The target was the transcription antiterminator LicT from Dorea.

Target sequence: MHIVSAELGNGSNVDVNKITKLINAVLQIVRIHFKIEFNEKSISYERFLTHLKFFATRVFDNTIYQDSMQEIYKVLIEENEYAYSGVRKIVEYIEKQYSYKLTIDERLYLLIHIKRILDEQSE

Starting minibinder sequence: SRFEIIVRGARRSLEKARRKYGADPAARELLERLERAFERLASPPEFNLDLLDEFVSANENVYEEMERRARAQ

Computed backbone of the complex, before any changes:
């Protein structure tokens, strides 16, 4: 598993190690839960990392993210139970480890990216 | 249909972003990109995960950029 540096360009270096640790923990949960290895050259992996960087920043800045896509999320979890099982593991880890409750939109982002990565494994 | 539910949810999300940021000139281009992503998602007769990903990513970018600008002030 590659170590990811989460530099955000806002000039704060104090949180970089915490952000990187969180991102790598999420990546490891996905790898272990689904028994896969990431294609780190794929567009799907790059998009996943980008969202994880924004997500990790919100966890440590305690910024409240806007919830707006609950209807989409409900449809997708019903149709994607396998991917959803991974999202639940991530949600449980983040809530326990960082006392951060993911919004519906944050959960939807995880679901979409995990679904895309899993679909590519089946190709 | 599930596609109709997804399109309705995406439309509602676009309108929520417009209500929150529509009066701010800094959000104009971000909201235009989000609207185009919505139009691409809703135009085909069936669901497309890549187009949903593009819409959801554009929606995230609106909030992230506007929050970043607010912090920089």
């Amino acid at each position: 598993m590659h170590i990811v540096s989460a530099e955000l360009g806002n000039g704060s270096n104090v949180d970089v190690n915490k952000i990187t640790k969180l991102i790598n923990a999420v990546l490891q949960i996905v790898r272990i839960h689904f028994k896969i290895e990431f294609n780190e050259k794929s567009i799907s992996y790059e998009r996943f990392l980008t969202h994880l960087k924004f997500f990790a920043t919100r966890v440590f800045d305690n910024t409240i993210y806007q919830d707006s896509m609950q209807e989409i999320y409900k449809v997708l979890i019903e149709e994607n139970e396998y991917a959803y099982s991974g999202v639940r593991k991530i949600v449980e880890y983040i809530e326990k480890q960082y006392s951060y409750k993911l919004t519906i939109d944050e959960r939807l982002y995880l679901l979409i990216h995990i679904k895309r990565i899993l679909d590519e494994q089946s190709e | 249909s599930r596609f109709e539910i997804i399109v309705r949810g995406a439309r509602r999300s676009l309108e929520k972003a417009r209500r929150k940021y529509g009066a701010d000139p800094a959000a104009r281009e971000l909201l235009e990109r989000l609207e185009r992503a919505f139009e691409r998602l809703a135009s085909p007769p069936e669901f497309n995960l890549d187009l949903l990903d593009e819409f959801v990513s554009a929606n995230e970018n609106v909030y992230e950029e506007m929050e970043r600008r607010a912090r920089a002030q």

All structures and binding effects described here were computed, and only experiments could confirm them.

The first step made R2E and I5E in the starting binder, the initial reference. In its first helix, Arg2 and Ile5 both rested on target Val75, and Arg2 formed a salt bridge with target Glu79. The variant's affinity was estimated to be far lower than the reference's. No reliable pose emerged, but the added carboxylates plausibly clashed with an acidic surface while sacrificing hydrophobic contact.

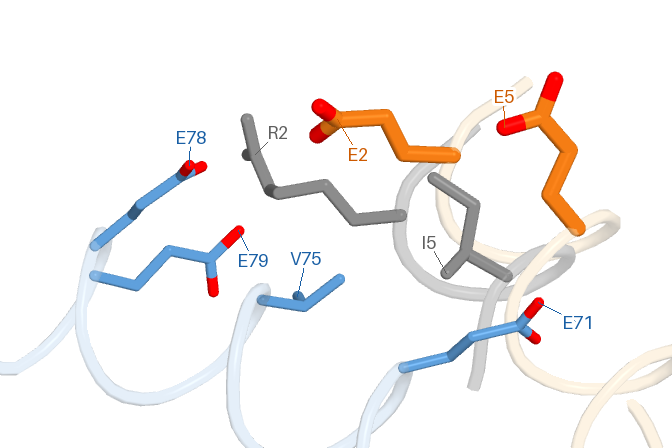
R2E and I5E laid onto the reference pose near target Glu71, Val75 and Glu79, with old side chains gray, new ones orange and target residues blue. These views use one predicted model apiece and draw its polar contacts as dashes; the description keeps to bonds found in a majority of the models.

Next came I5K and G9V. Binder Ile5 lay against target Val75, while Gly9 grazed target Ser68, Glu71 and Ile72. In silico, affinity declined steeply relative to the reference. The valine packed against target Met69, Glu71 and Ile72, but the lysine found no steady partner, and binder Arg8 lost its salt bridge to target Glu71. Lost packing at position 5 or crowding at position 9 could have been responsible.

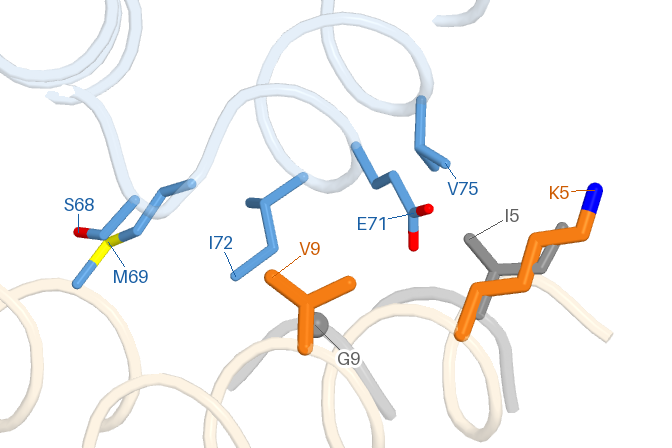
G9V and I5K beside target Ser68, Met69, Glu71, Ile72 and Val75.

S13A and D50E altered binder Ser13, which sat against target Ser68 and Met69, and binder Asp50 in the third helix, which paired with target Arg116. Their effect on binding was evaluated, and the prediction was favorable, making this variant the reference. The alanine kept the Met69 contact, and the glutamate leaned on Arg116 without a salt bridge. Elsewhere, binder Lys16 gained a hydrogen bond to target Gln66, and binder Arg71 a salt bridge to target Asp61. Alanine suits both a helix and a nonpolar neighbor, though neither change was tested alone.

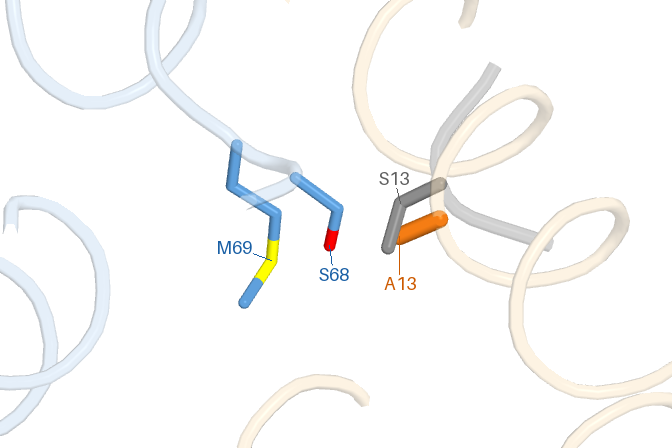
S13A with target Ser68 and Met69.

A13L and K16L put leucines where the binder had touched target Met69 and hydrogen-bonded to target Gln66, respectively. The pair was predicted to lower affinity greatly. The variant could not be placed with confidence, so overcrowding near Met69 and loss of the polar link remained only possible explanations.

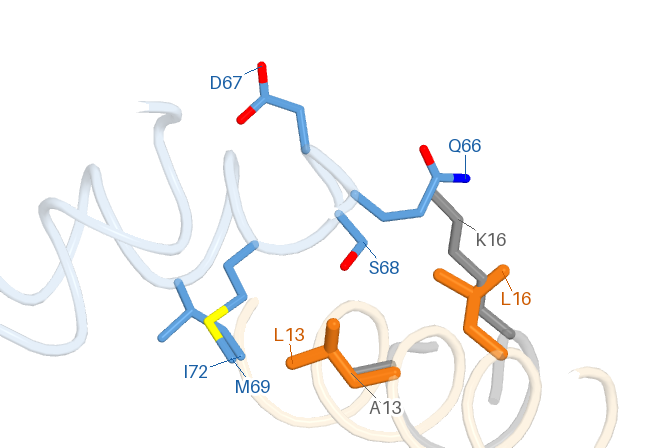
A13L and K16L near target Gln66, Asp67, Ser68, Met69 and Ile72.

E64D shortened binder Glu64, a third-helix residue that contacted target Phe54 and formed a salt bridge with target Arg58. Affinity was estimated to be close to that of the reference, which stayed in place. Aspartate preserved the salt bridge, although binder positions 60 and 64 both lost contact with Phe54. The charge seemed to matter more here than the length of the side chain.

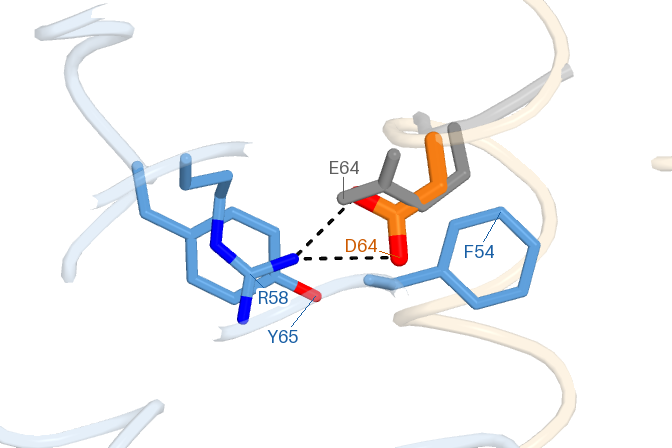
E64D among target Phe54, Arg58 and Tyr65.

The following step combined N59R and E60I. Binder Asn59 only brushed target Tyr65, Met69 and Tyr109, whereas binder Glu60 hydrogen-bonded to target His51, paired with Arg58 and lay against Phe54 and Tyr109. Computed affinity fell relative to the reference. The arginine reached target Met69, Asp105 and the Gln66 backbone, while the isoleucine retained only Tyr109. Losing the glutamate's polar interactions probably outweighed those gains.

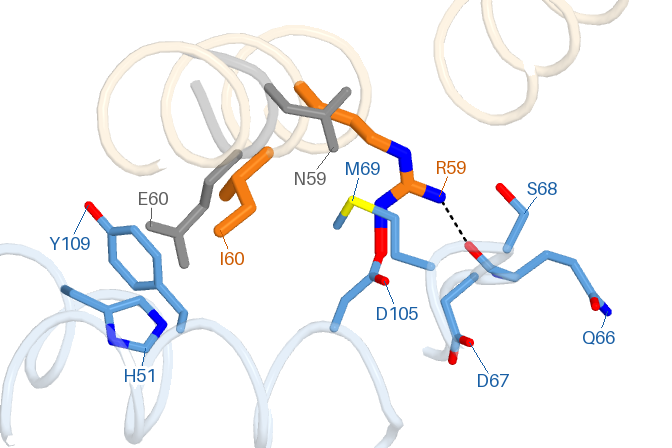
E60I and N59R with target His51, Gln66, Met69, Asp105 and Tyr109.

K20T and V56W replaced binder Lys20, which skimmed target Gln66, and binder Val56, which nestled among target Met69, Tyr109 and Ile112. The computed verdict on binding was strongly unfavorable. There was no dependable pose to inspect, but tryptophan was probably too bulky for the space that valine had filled.

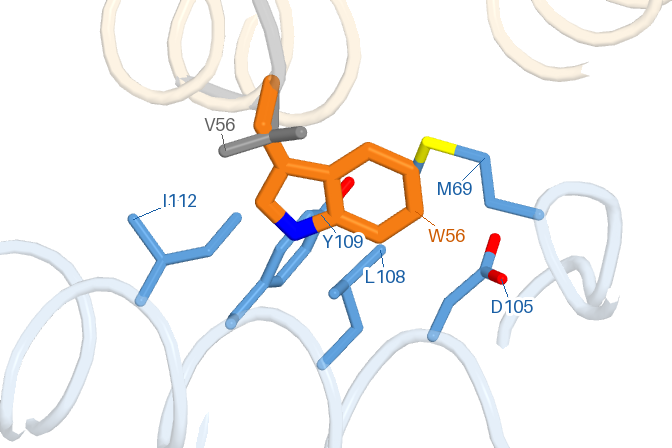
V56W laid onto the reference pose among target Met69, Asp105, Leu108, Tyr109 and Ile112.

N59H revisited binder Asn59 and its faint contacts with target Tyr65, Met69 and Tyr109. The change was predicted to leave affinity essentially unaltered and was not kept. Histidine hydrogen-bonded to target Ser68 and Tyr109 and packed against Met69, but the pose shifted. The binder gained contacts through Phe47, Leu49 and Leu52 and lost others through Ile5, Ile6 and Lys16, an apparently even trade.

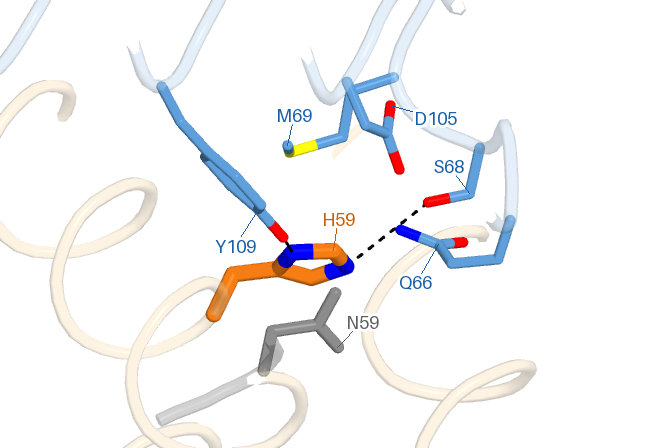
N59H beside target Gln66, Ser68, Met69, Asp105 and Tyr109.

R2K exchanged one positive residue for another at binder Arg2, which lay on target Val75 and paired with target Glu79. The variant's affinity was estimated to be higher than that of the reference, which it replaced. Lysine made the same contacts, and binder Lys16 lost its hydrogen bond to target Gln66, so the contacts did not explain the gain.

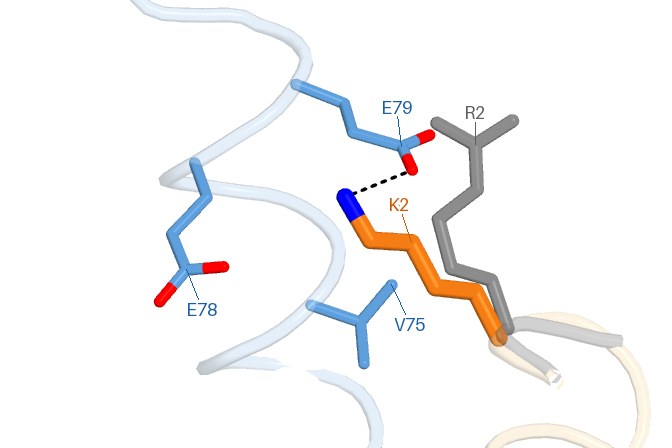
R2K near target Val75, Glu78 and Glu79.

L49Y and E50G changed the start of the third helix, where binder Leu49 rested on target Ile112, Lys115 and Arg116, and binder Glu50 lightly touched Arg116. In silico, affinity declined relative to the reference. Tyrosine met target Leu76 and Lys115 but not Ile112 or Arg116, and glycine made no lasting contact. The ring may have fitted less well, or glycine's flexibility may have weakened the helix.

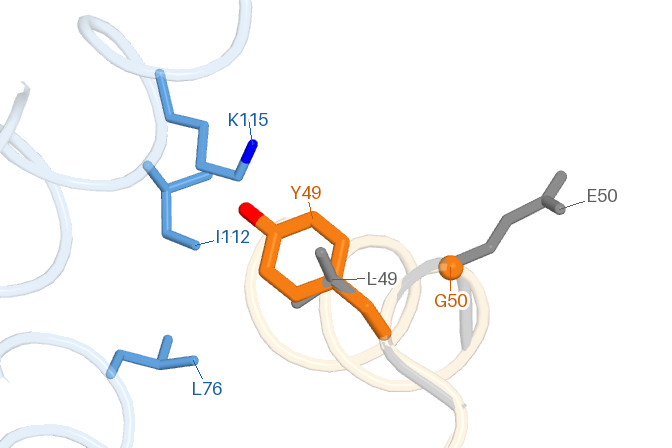
L49Y and E50G near target Leu76, Ile112 and Lys115, with the old binder laid onto the new pose.

D53L was then paired with R71K. Binder Asp53 contacted target Ile112 and formed a salt bridge with Arg116, while binder Arg71 bonded to target Asp61 and Thr63. When binding was evaluated, the prediction was strongly unfavorable. Leucine kept the Ile112 contact and lysine the Thr63 hydrogen bond, but both salt bridges disappeared. Their loss was the likely cause, although the share of each was unknown.

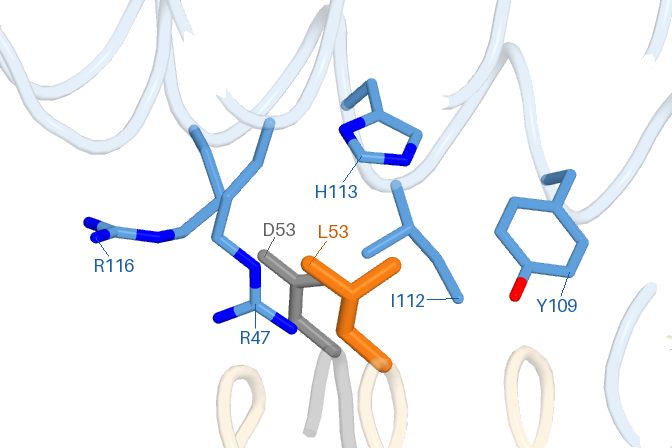
D53L among target Arg47, Tyr109, Ile112, His113 and Arg116.

Another step joined Y63L to E64D. Binder Tyr63 scarcely reached target Tyr65, and binder Glu64 engaged target Phe54 and Arg58. The pair was predicted to raise affinity, and both changes entered the reference. Leucine packed on Tyr65, while aspartate hydrogen-bonded to it and kept the Arg58 salt bridge. Binder Glu67 also settled against target Thr63 and Tyr65. Because E64D alone had been neutral in an earlier reference, the benefit probably came from the leucine or from the two fitting together.

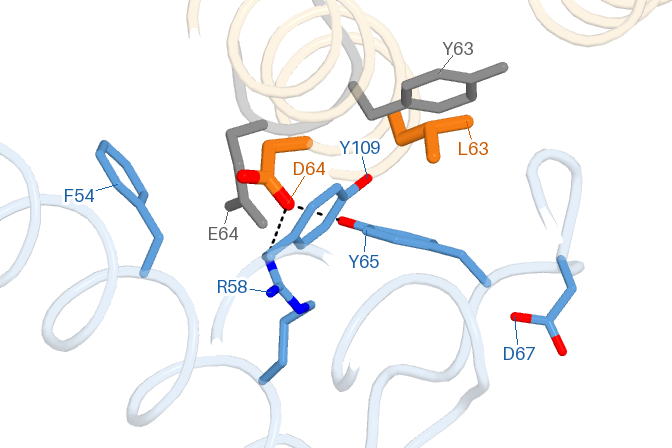
E64D and Y63L with target Phe54, Arg58, Tyr65, Asp67 and Tyr109.

A10S added a hydroxyl to binder Ala10, a first-helix residue in glancing contact with target Ile72. Affinity was estimated to be lower than that of the reference. Serine touched Ile72 just as lightly, and binder Glu67 lost its contact with target Thr63. These differences explained little, but serine's polarity and weaker preference for helices may have counted against it.

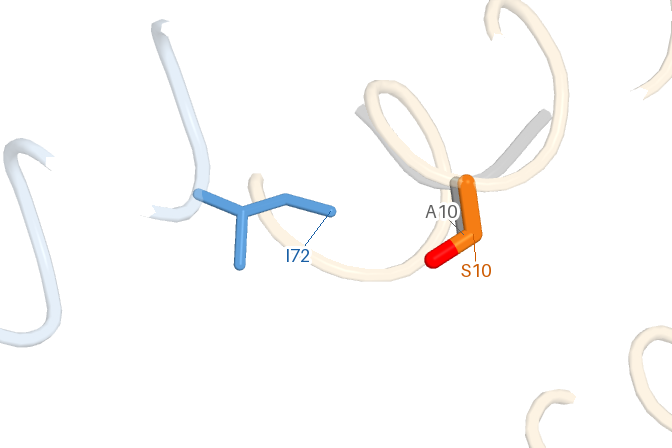
A10S next to target Ile72.

A13L and V56A enlarged binder Ala13, which touched target Met69, and trimmed binder Val56, which touched target Met69, Tyr109 and Ile112. Modelled affinity dropped far below that of the reference. Leucine still met Met69, but the new alanine reached only Tyr109, and binder Leu49 and Leu52 lost target Ile112 and Ile72, respectively. A gap at position 56, excess bulk at position 13, or both may have disturbed the packing.

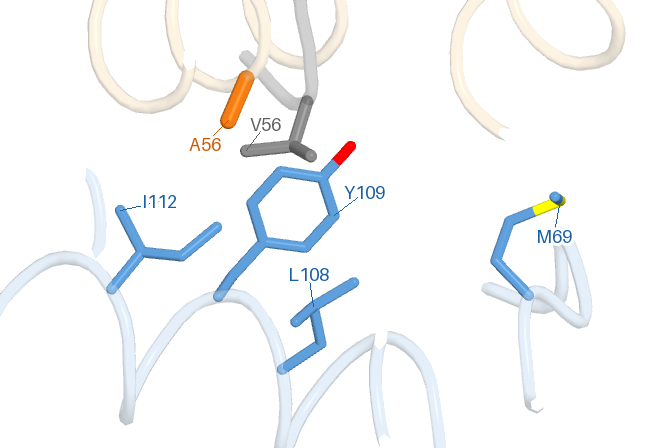
V56A among target Met69, Leu108, Tyr109 and Ile112.

L49M and V56I kept both sites hydrophobic. Binder Leu49 had contacted target Ile112, Lys115 and Arg116, and binder Val56 had contacted target Met69, Tyr109 and Ile112. The computed call on binding was unfavorable. Methionine lay against target Leu76 and Lys115, and isoleucine traded target Met69 for Leu108. Despite new hydrogen bonds elsewhere, binder Asp53 lost a salt bridge to target Arg47, suggesting that the altered shapes unsettled their neighbors.

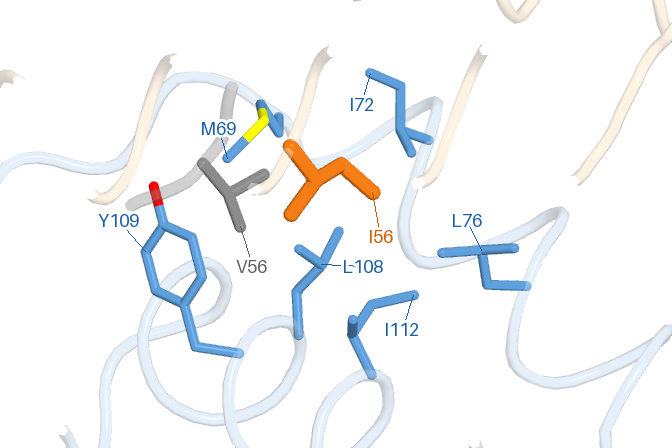
V56I with target Met69, Ile72, Leu76, Leu108, Tyr109 and Ile112.

D53R reversed the charge of binder Asp53, which bridged target Arg47 and Arg116 and rested on Ile112. The change was predicted to lower affinity sharply. Arginine bonded to target Asn80 and Asp119 but gave up both original salt bridges and sat near the like charge of target Lys115. Together with the earlier D53L variant, this suggested that the basic patch called for an acidic partner.

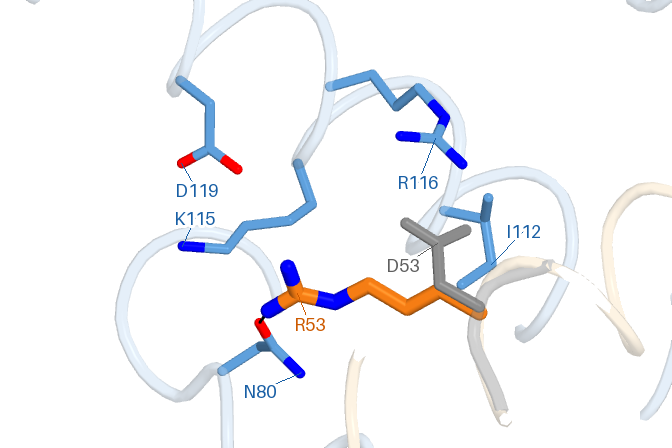
D53R near target Asn80, Ile112, Lys115, Arg116 and Asp119, with the old binder laid onto the new pose.

I5F put an aromatic ring in place of binder Ile5, which lay against target Glu71 and Val75. Affinity was estimated to be far lower than that of the reference. Phenylalanine touched the same residues, but binder Arg8 lost its salt bridge to Glu71, and binder Leu49 and Glu67 lost contacts farther away. The larger side chain may have kept the binder from seating closely.

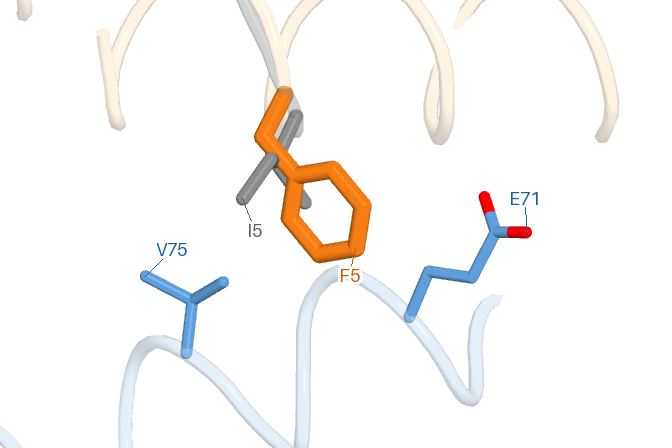
I5F beside target Glu71 and Val75.

V56T was combined with N59H. Binder Val56 sat among target Met69, Tyr109 and Ile112, and binder Asn59 grazed target Ser68, Met69 and Tyr109. In silico, affinity improved over the reference, and both changes were kept. Threonine, close to valine in shape, preserved its contacts, while histidine packed on Met69 and hydrogen-bonded to Tyr109. N59H alone had been neutral earlier, so the gain could have reflected the threonine, the pairing, or a better setting for histidine after the intervening changes.

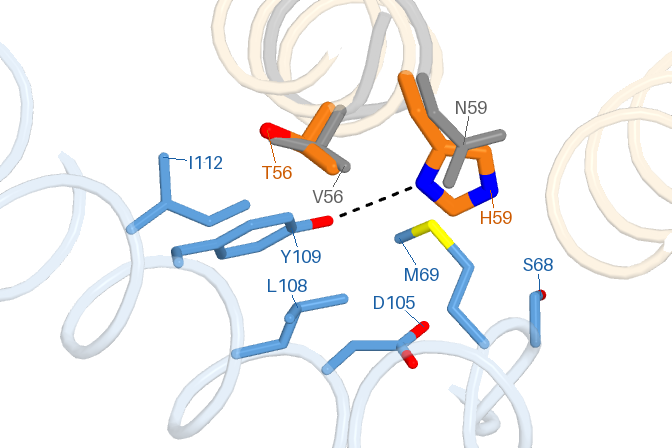
V56T and N59H with target Ser68, Met69, Asp105, Leu108, Tyr109 and Ile112.

That variant was the best overall, carrying R2K, S13A, D50E, V56T, N59H, Y63L and E64D. Its interface was modelled with confidence, and it was predicted to bind far better than the starting design.

Final sequence: SKFEIIVRGARRALEKARRKYGADPAARELLERLERAFERLASPPEFNLELLDEFTSAHENVLDEMERRARAQ

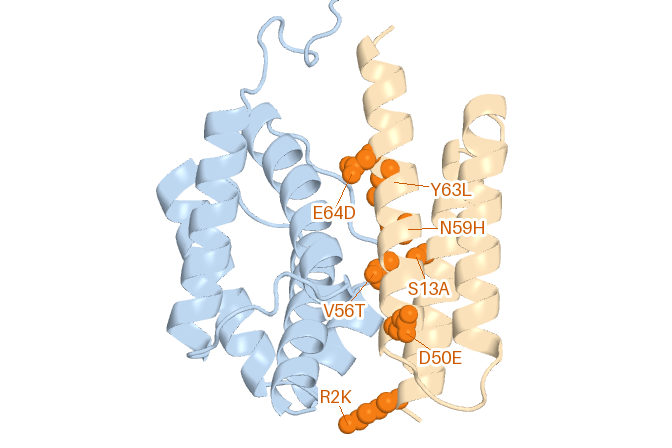
The whole final complex, with the target pale blue, the binder pale orange and side chains that differ from the start as orange spheres.

Overall, the predictions favored a binder whose first and third helices covered the target's hydrophobic surface with closely sized side chains. Binder Ile5 and Ile6 lay on target Val75, and binder Leu49 and Leu52 on target Ile112. Target Met69 was best matched by a small residue at binder position 13 and a compact, branched one at 56, with Thr56 and His59 together also engaging target Tyr109. Binder Leu63, alongside Asp64, suited target Tyr65.

Around that center, the predictions favored complementary charges. The binder's Lys2, Arg8 and Arg12 faced the target's Glu79 and Glu71. An acid at binder position 53 met target Arg47 and Arg116, and acids at 60 and 64 met target Arg58. The features to avoid, several seen only in paired changes, were reversed charge at binder positions 2 or 53, loss of the acid at 53 or 60, a charged or aromatic residue at 5, extra bulk at 9 or 13, serine at 10, tyrosine or methionine at 49, glycine at 50, and any departure from valine's approximate size at 56.